# Fitting a minibinder to a cofilin surface

The surface this binder covers is centred on one helix of non-muscle cofilin 1-like, a protein from the fish subfamily Syngnathinae. The helix mixes nonpolar side chains with lysines, and around it lie an acidic loop, the edge of a sheet and the target's N-terminus. The binder is an 89-residue helical miniprotein.

Target: MASGVKVDDVVKELYETMKLEKNEKERIRLMVFGICDDLIKVKQIFRQKDLNEMKVDAFKLYKDQMMTGCCCYLLYDCHFEKAEQGGQEDLIFTMWAHDDAPLKMKMVYASSKNTLKDIFKGIKHAYEFHDCADCSCEADLAEKLGKTVMSVEGHSCKHT

Starting binder: SSERRRRLERLERELDRVFREIDRVIDDPDLDVEEMLEQLFELLDELEEIIRENSSEEFFEEFGMTNESFYRRALSISHRVFRRIQRSQ

At the start, binder helix 2 lays L37, L40, F41 and L44 along the target helix, across L103, M107, V108 and S111, while its D45 and E48 pair with target K104. Binder helix 4 runs from the target's D99 and D100, past K106 and A110, to E128 and H130. Throughout, the residues named from 34 to 89 are the binder's and all others are the target's.

Every structure, and every verdict on whether binding rises, falls or holds, is computed rather than measured. Each trial makes substitutions in the reference, the best design so far.

## Trial 1: F41W/Y71L

Problem: What happens when F41W enlarges a ring on helix 2 and Y71L removes one from helix 4?

Solution: Predicted affinity decreases. F41 rests on target S3, M107, V108 and S111, whereas tryptophan keeps only V108 and shifts toward M1 and K104. Leucine gives up Y71's packing and hydrogen bond with target D100. Binder L37, H79 and V81 also lose contacts, suggesting a wider disturbance that either substitution could cause. The starting design remains the reference.

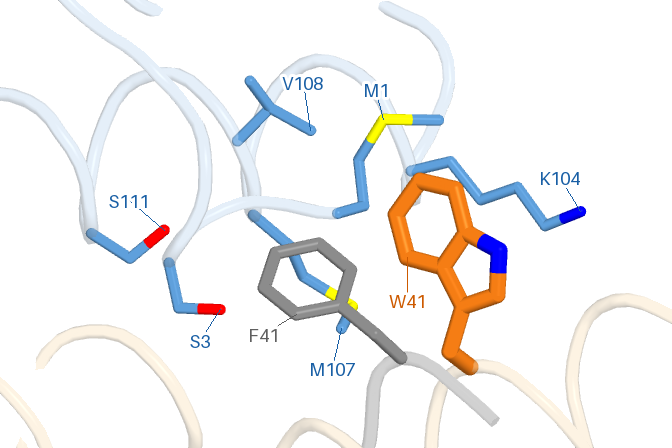
F41W beside target M1, S3, K104, M107, V108 and S111, with the old side chain gray, the new one orange and target residues blue. These views use one predicted model apiece and draw its polar contacts as dashes; the text goes by what most predictions agree on, which may be fewer bonds.

## Trial 2: E34D/N54Y/Q86D

Problem: How does the design respond to E34D and N54Y on helix 2, with Q86D on helix 4?

Solution: Predicted affinity is essentially unchanged. D86 trades glutamine's hydrogen bond to target E128 for a salt bridge with K113, but its negative charge sits near E128, so the effects may cancel. Position 34 only grazes the target's N-terminus, and neither residue at 54 makes a lasting contact. Nothing is carried forward.

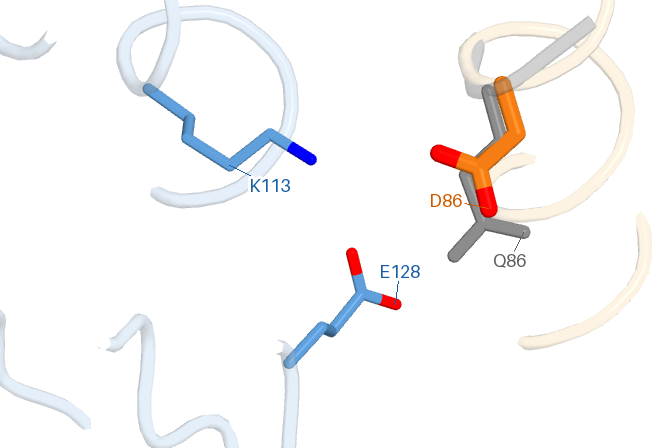
Q86D with target K113 and E128.

## Trial 3: Y71R/F82Y

Problem: What comes of placing a positive charge with Y71R and adding a hydroxyl with F82Y?

Solution: The result is a predicted gain. Arginine forms a salt bridge with target D100 in place of tyrosine's hydrogen bond and packing, a natural match for an acidic loop. Y82 keeps the ring against target M107, A110 and H130, though no longer K106. The charge pair is a plausible contributor, but neither substitution is tested alone. Both enter the reference.

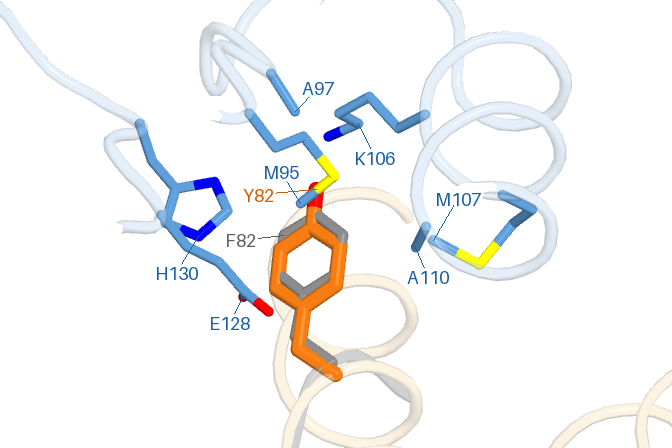
F82Y among target M95, A97, K106, M107, A110, E128 and H130.

## Trial 4: F41H/L75M

Problem: How do a smaller, polar ring from F41H and a flexible side chain from L75M fare?

Solution: The modelled interface deteriorates. Histidine leaves the patch that phenylalanine covers and merely brushes target K104. M75 lies against D99 as leucine does, while binder A74 loses L103 and Y82 loses M107. Uncovering the nonpolar M107 and V108 seems the likelier cost, and the pair is dropped.

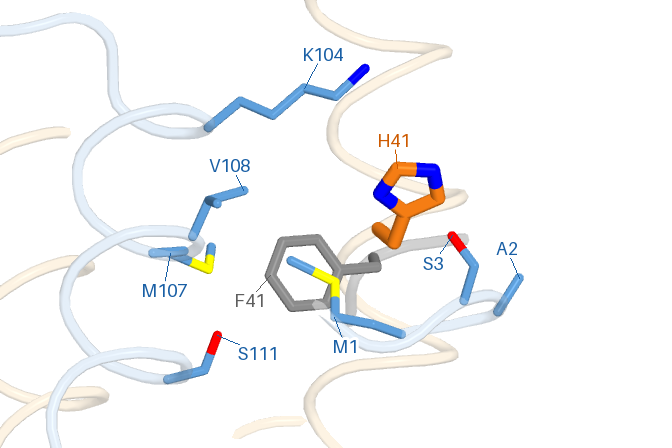
F41H near target M1, A2, S3, K104, M107, V108 and S111.

## Trial 5: E34K/R71E/I77L

Problem: What follows from two charge reversals, E34K and R71E, together with I77L?

Solution: This variant scores below the reference and is discarded. E71 cannot pair with target D100 and may be repelled by it. L77 loses isoleucine's contact with L103, and K34 stays marginal beside A2. Helix 4 seems to shift: A74 and S78 lose packing on L103 and K106, while I85 and Q89 reach S111 and N114.

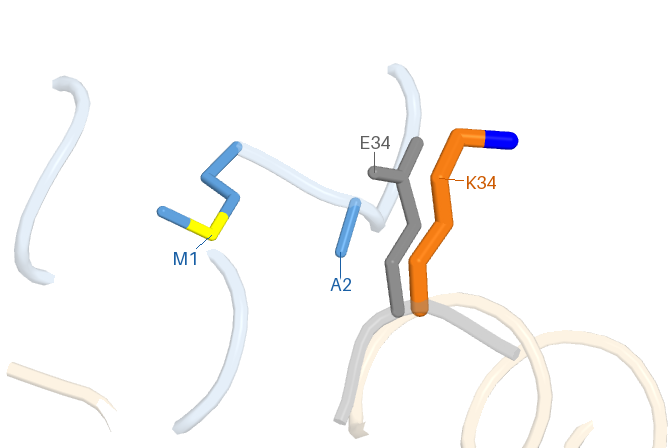
E34K beside target M1 and A2.

## Trial 6: L37V/D45S/A74V

Problem: What is the effect of shortening a side chain with L37V, removing a charge with D45S and adding bulk with A74V?

Solution: Predicted affinity decreases sharply. V37 keeps target S111 but no longer reaches A2. S45 replaces the salt bridge to K104 with a hydrogen bond, usually a weaker attraction. V74 still touches L103, though it may crowd the site. Binder F41 slips from S111 toward K104, Y82 leaves M107, and I85 picks up S111. The blame cannot be divided, and none is kept.

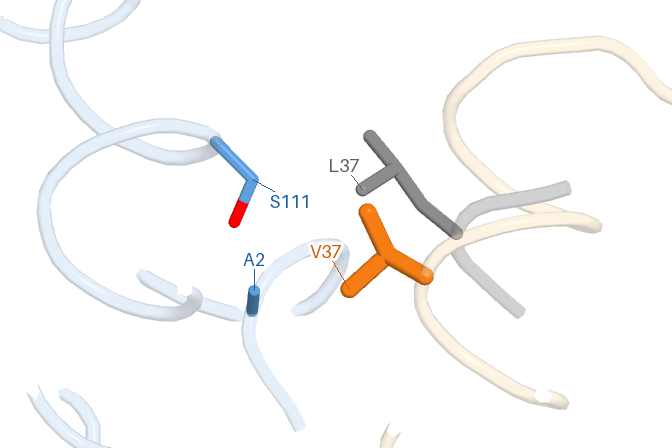
L37V with target A2 and S111.

## Trial 7: E34S/Y82D

Problem: How does the complex respond when E34S trims one side chain and Y82D exchanges a ring for an acid?

Solution: There is a large predicted loss, and the reference stands. The binder can no longer be placed reliably, so its new contacts cannot be read. E34 had only a fleeting hold, whereas Y82 covered target M107, A110 and H130. A short, charged side chain on that largely nonpolar site is the more probable cause.

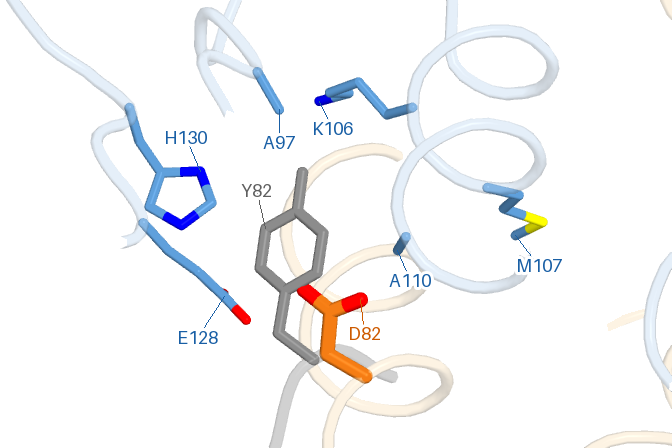
Y82D with target A97, K106, M107, A110, E128 and H130.

## Trial 8: E34D/D45E

Problem: Does the length of the acidic side chains matter in E34D/D45E?

Solution: The variant scores level with the reference, which stays. E45 makes the same salt bridge to target K104 as aspartate, probably because a flexible lysine can meet either acid. D34 remains at the fringe, skimming A2.

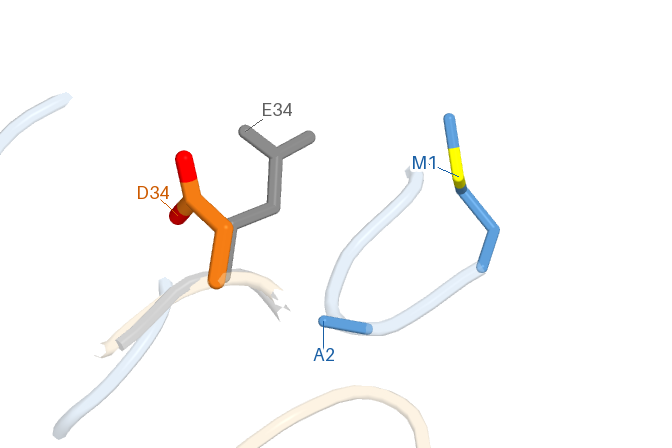
E34D next to target M1 and A2.

## Trial 9: R71K/L75I

Problem: What do the conservative substitutions R71K and L75I do opposite the acidic loop?

Solution: The modelled interface holds steady, and neither is adopted. I75 takes over leucine's contact with target D99. Lysine keeps the positive charge but forms no persistent bridge to D100. That bridge therefore looks dispensable here, although looser attraction to the loop may remain.

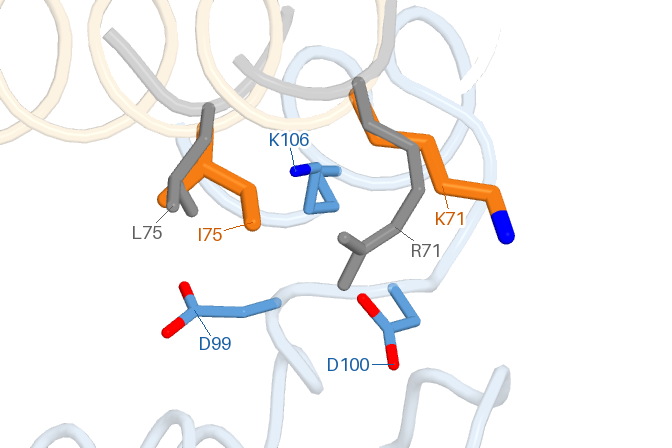
R71K and L75I facing target D99, D100 and K106.

## Trial 10: V81W/Q86T

Problem: What happens to helix 4 with the larger V81W and the shorter Q86T?

Solution: The design is far inferior by the score and is set aside. No dependable binding arrangement emerges. V81 had sat against target M107, where tryptophan may simply not fit. Q86 had hydrogen-bonded to E128, but trial 2 gave up that bond without net cost, which points tentatively to position 81.

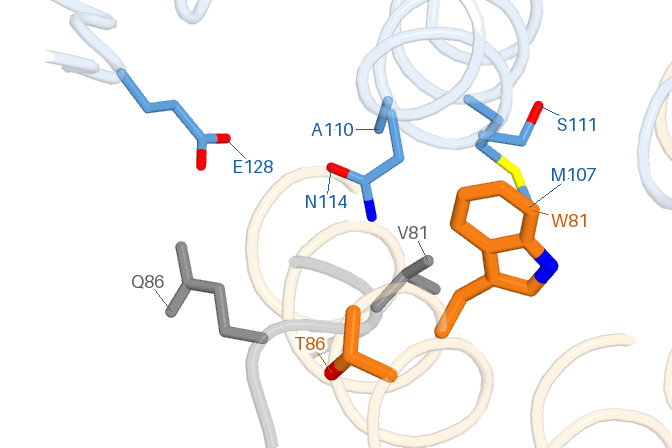
V81W and Q86T with target M107, A110, S111, N114 and E128.

## Trial 11: E34F/F41Y/Y82F

Problem: How does a reshuffle of aromatic side chains, E34F/F41Y/Y82F, play out?

Solution: Predicted affinity falls steeply, so the reference is retained. Y41 keeps target V108 and meets K104 but loses S3, M107 and S111, echoing tryptophan's shift. F34 finds no stable partner, and F82 touches K106 instead of M107. Binder L37 and H79 lose contacts, while R71 and I85 add packing. Position 41 is a reasonable suspect, though undoing F82Y may also contribute.

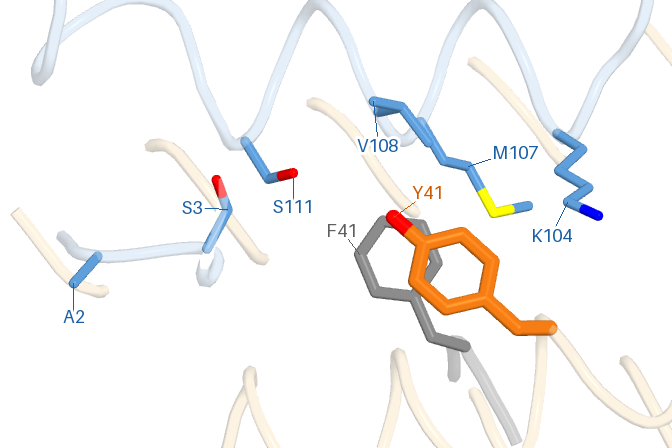
F41Y among target A2, S3, K104, M107, V108 and S111.

## Trial 12: F59E/L75V/S78M

Problem: What results from F59E on helix 3, combined with L75V and S78M on helix 4?

Solution: Predicted affinity increases, and all three substitutions join the reference. Serine at 78 touched only target K106, with a hydrogen bond. Methionine gives up that bond but spreads across L103, K106 and M107, plausibly burying more nonpolar surface. V75 keeps D99, and position 59 stays out of contact. Binder E38 now meets A2, and Y82 moves from M107 to M95. M78 is the most visible explanation, but it is not isolated.

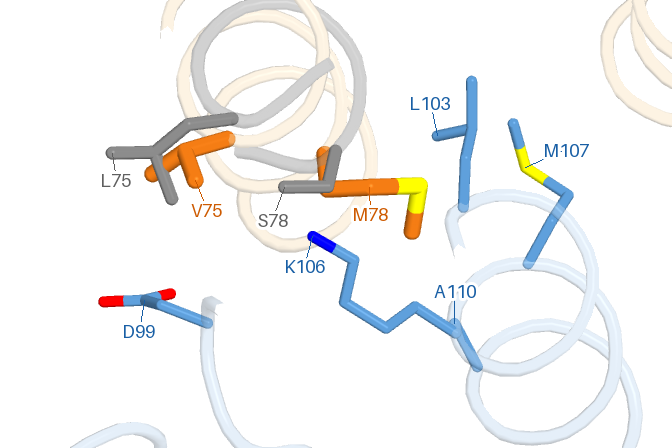
S78M and L75V against target D99, L103, K106, M107 and A110.

## Trial 13: L40F/Q86S

Problem: What changes when L40F introduces a ring and Q86S shortens a polar side chain?

Solution: The modelled interface deteriorates badly, and both are rejected. F40 touches target M107 as leucine does, but binder L37, E38 and F41 lose S111, A2 and S3 respectively. The ring may be wedging helix 2 away. S86 also loses the hydrogen bond to E128, a loss tolerated in trial 2.

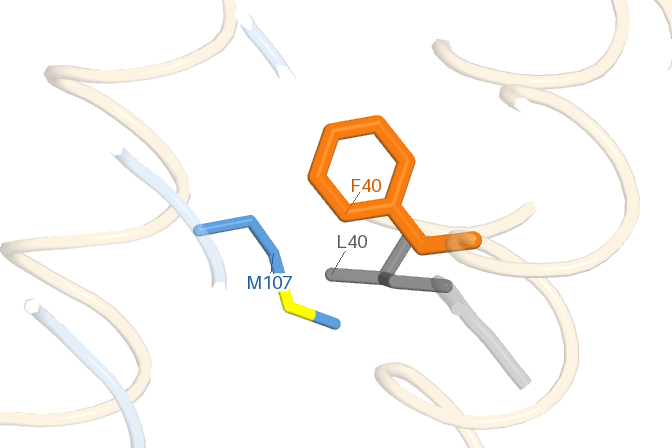
L40F against target M107.

## Trial 14: L37F/G64A

Problem: How do L37F on helix 2 and G64A on helix 3 affect the fit?

Solution: There is no clear predicted gain or loss. F37 keeps target A2 and S111 and extends to M107 and A110, while binder A74 and I77 lose L103, perhaps offsetting the extra coverage. Position 64 has no steady partner on the target. The reference is unchanged.

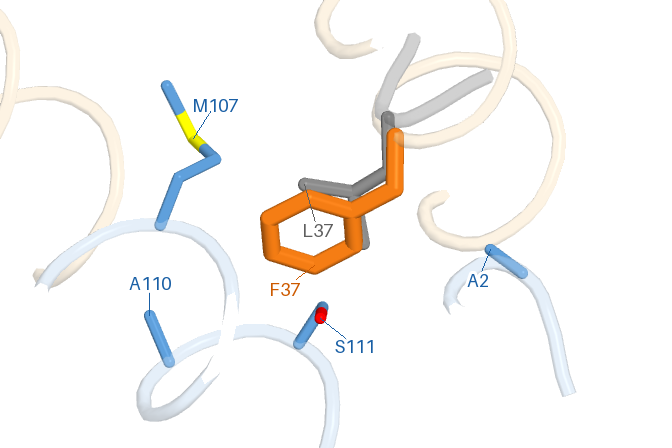
L37F with target A2, M107, A110 and S111.

## Trial 15: L37F/E49V/E68R

Problem: What does L37F do alongside E49V and E68R, which make the binder less negative?

Solution: The score is about the same, and nothing is kept. F37 again adds target M107 and A110, while positions 49 and 68 stay clear of the target. This time L103 keeps its partners, so the trade in trial 14 cannot fully explain why the ring brings no benefit.

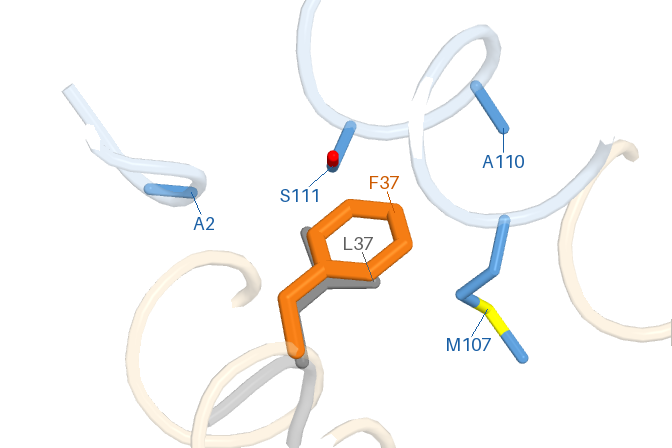
L37F near target A2, M107, A110 and S111.

## Trial 16: L37F/Q86D

Problem: What is the outcome of pairing L37F with Q86D?

Solution: Predicted affinity is preserved, with no change of reference. F37 lies on target M107, A110 and S111 but releases A2. D86 loses the bond to E128 and, unlike in trial 2, does not pair with K113. Position 86 again appears forgiving.

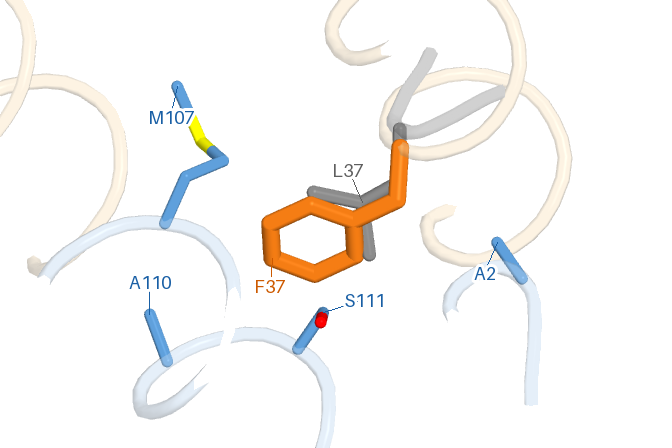
L37F shown with target A2, M107, A110 and S111.

## Trial 17: L37F/N54Y

Problem: How does L37F fare with N54Y, further along the same helix?

Solution: The variant ties with the reference and is not adopted. F37 spans target A2, M107, A110 and S111, and Y54 remains off the interface. The contacts do not explain why this broader coverage earns nothing.

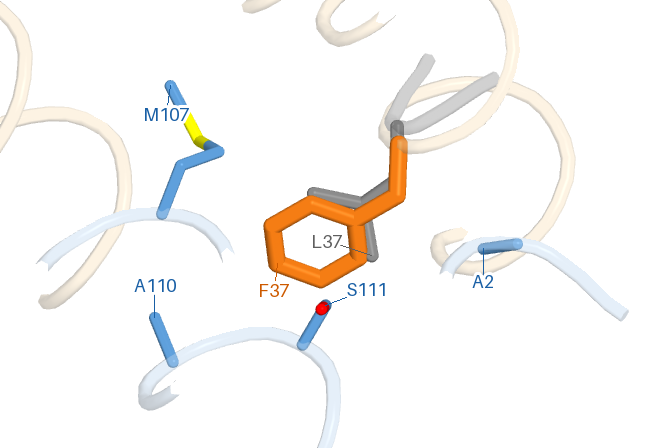
L37F beside target A2, M107, A110 and S111.

## The resulting design

The best design comes from trial 12 and carries F59E/Y71R/L75V/S78M/F82Y. It scores far above the start, and its interface is predicted with confidence.

Final binder: SSERRRRLERLERELDRVFREIDRVIDDPDLDVEEMLEQLFELLDELEEIIRENSSEEEFEEFGMTNESFRRRAVSIMHRVYRRIQRSQ

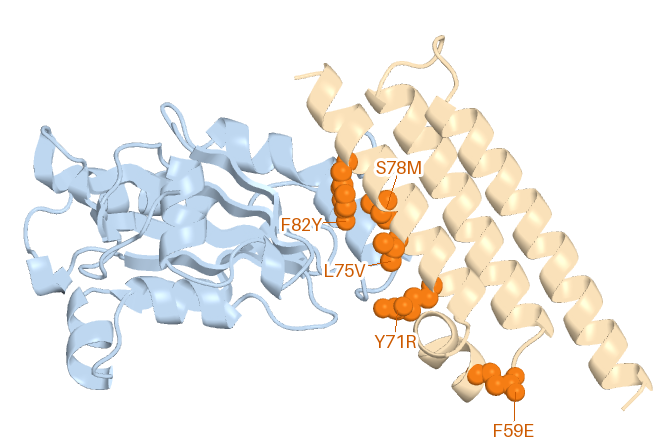
The final complex, with the target pale blue, the binder pale orange and side chains that differ from the start as orange spheres.

## What this target wants

The predictions favor close nonpolar packing around target L103 and M107, supplied by binder L40, F41, L44, A74, I77, M78 and V81. Phenylalanine is preferred at 41, since every variant carrying tryptophan, histidine or tyrosine there loses that residue's contact with M107 and scores lower. The best design has a flexible methionine at 78 and a tyrosine at 82, whose ring covers target M95, A110 and H130. Position 37 accepts leucine or phenylalanine.

Around this core, the predictions favor complementary charge: either acid at 45 for target K104, and arginine or lysine at 71 near D100. Position 75 takes a medium-sized nonpolar residue against D99, to which binder H79 also hydrogen-bonds. The bond from Q86 to target E128 seems optional.

The choices to avoid, each inferred from combined substitutions, are large rings at 40 or 81, an acid at 71 or 82, and shortening 37 while neutralizing 45 and enlarging 74. Extra contacts alone do not guarantee a predicted gain.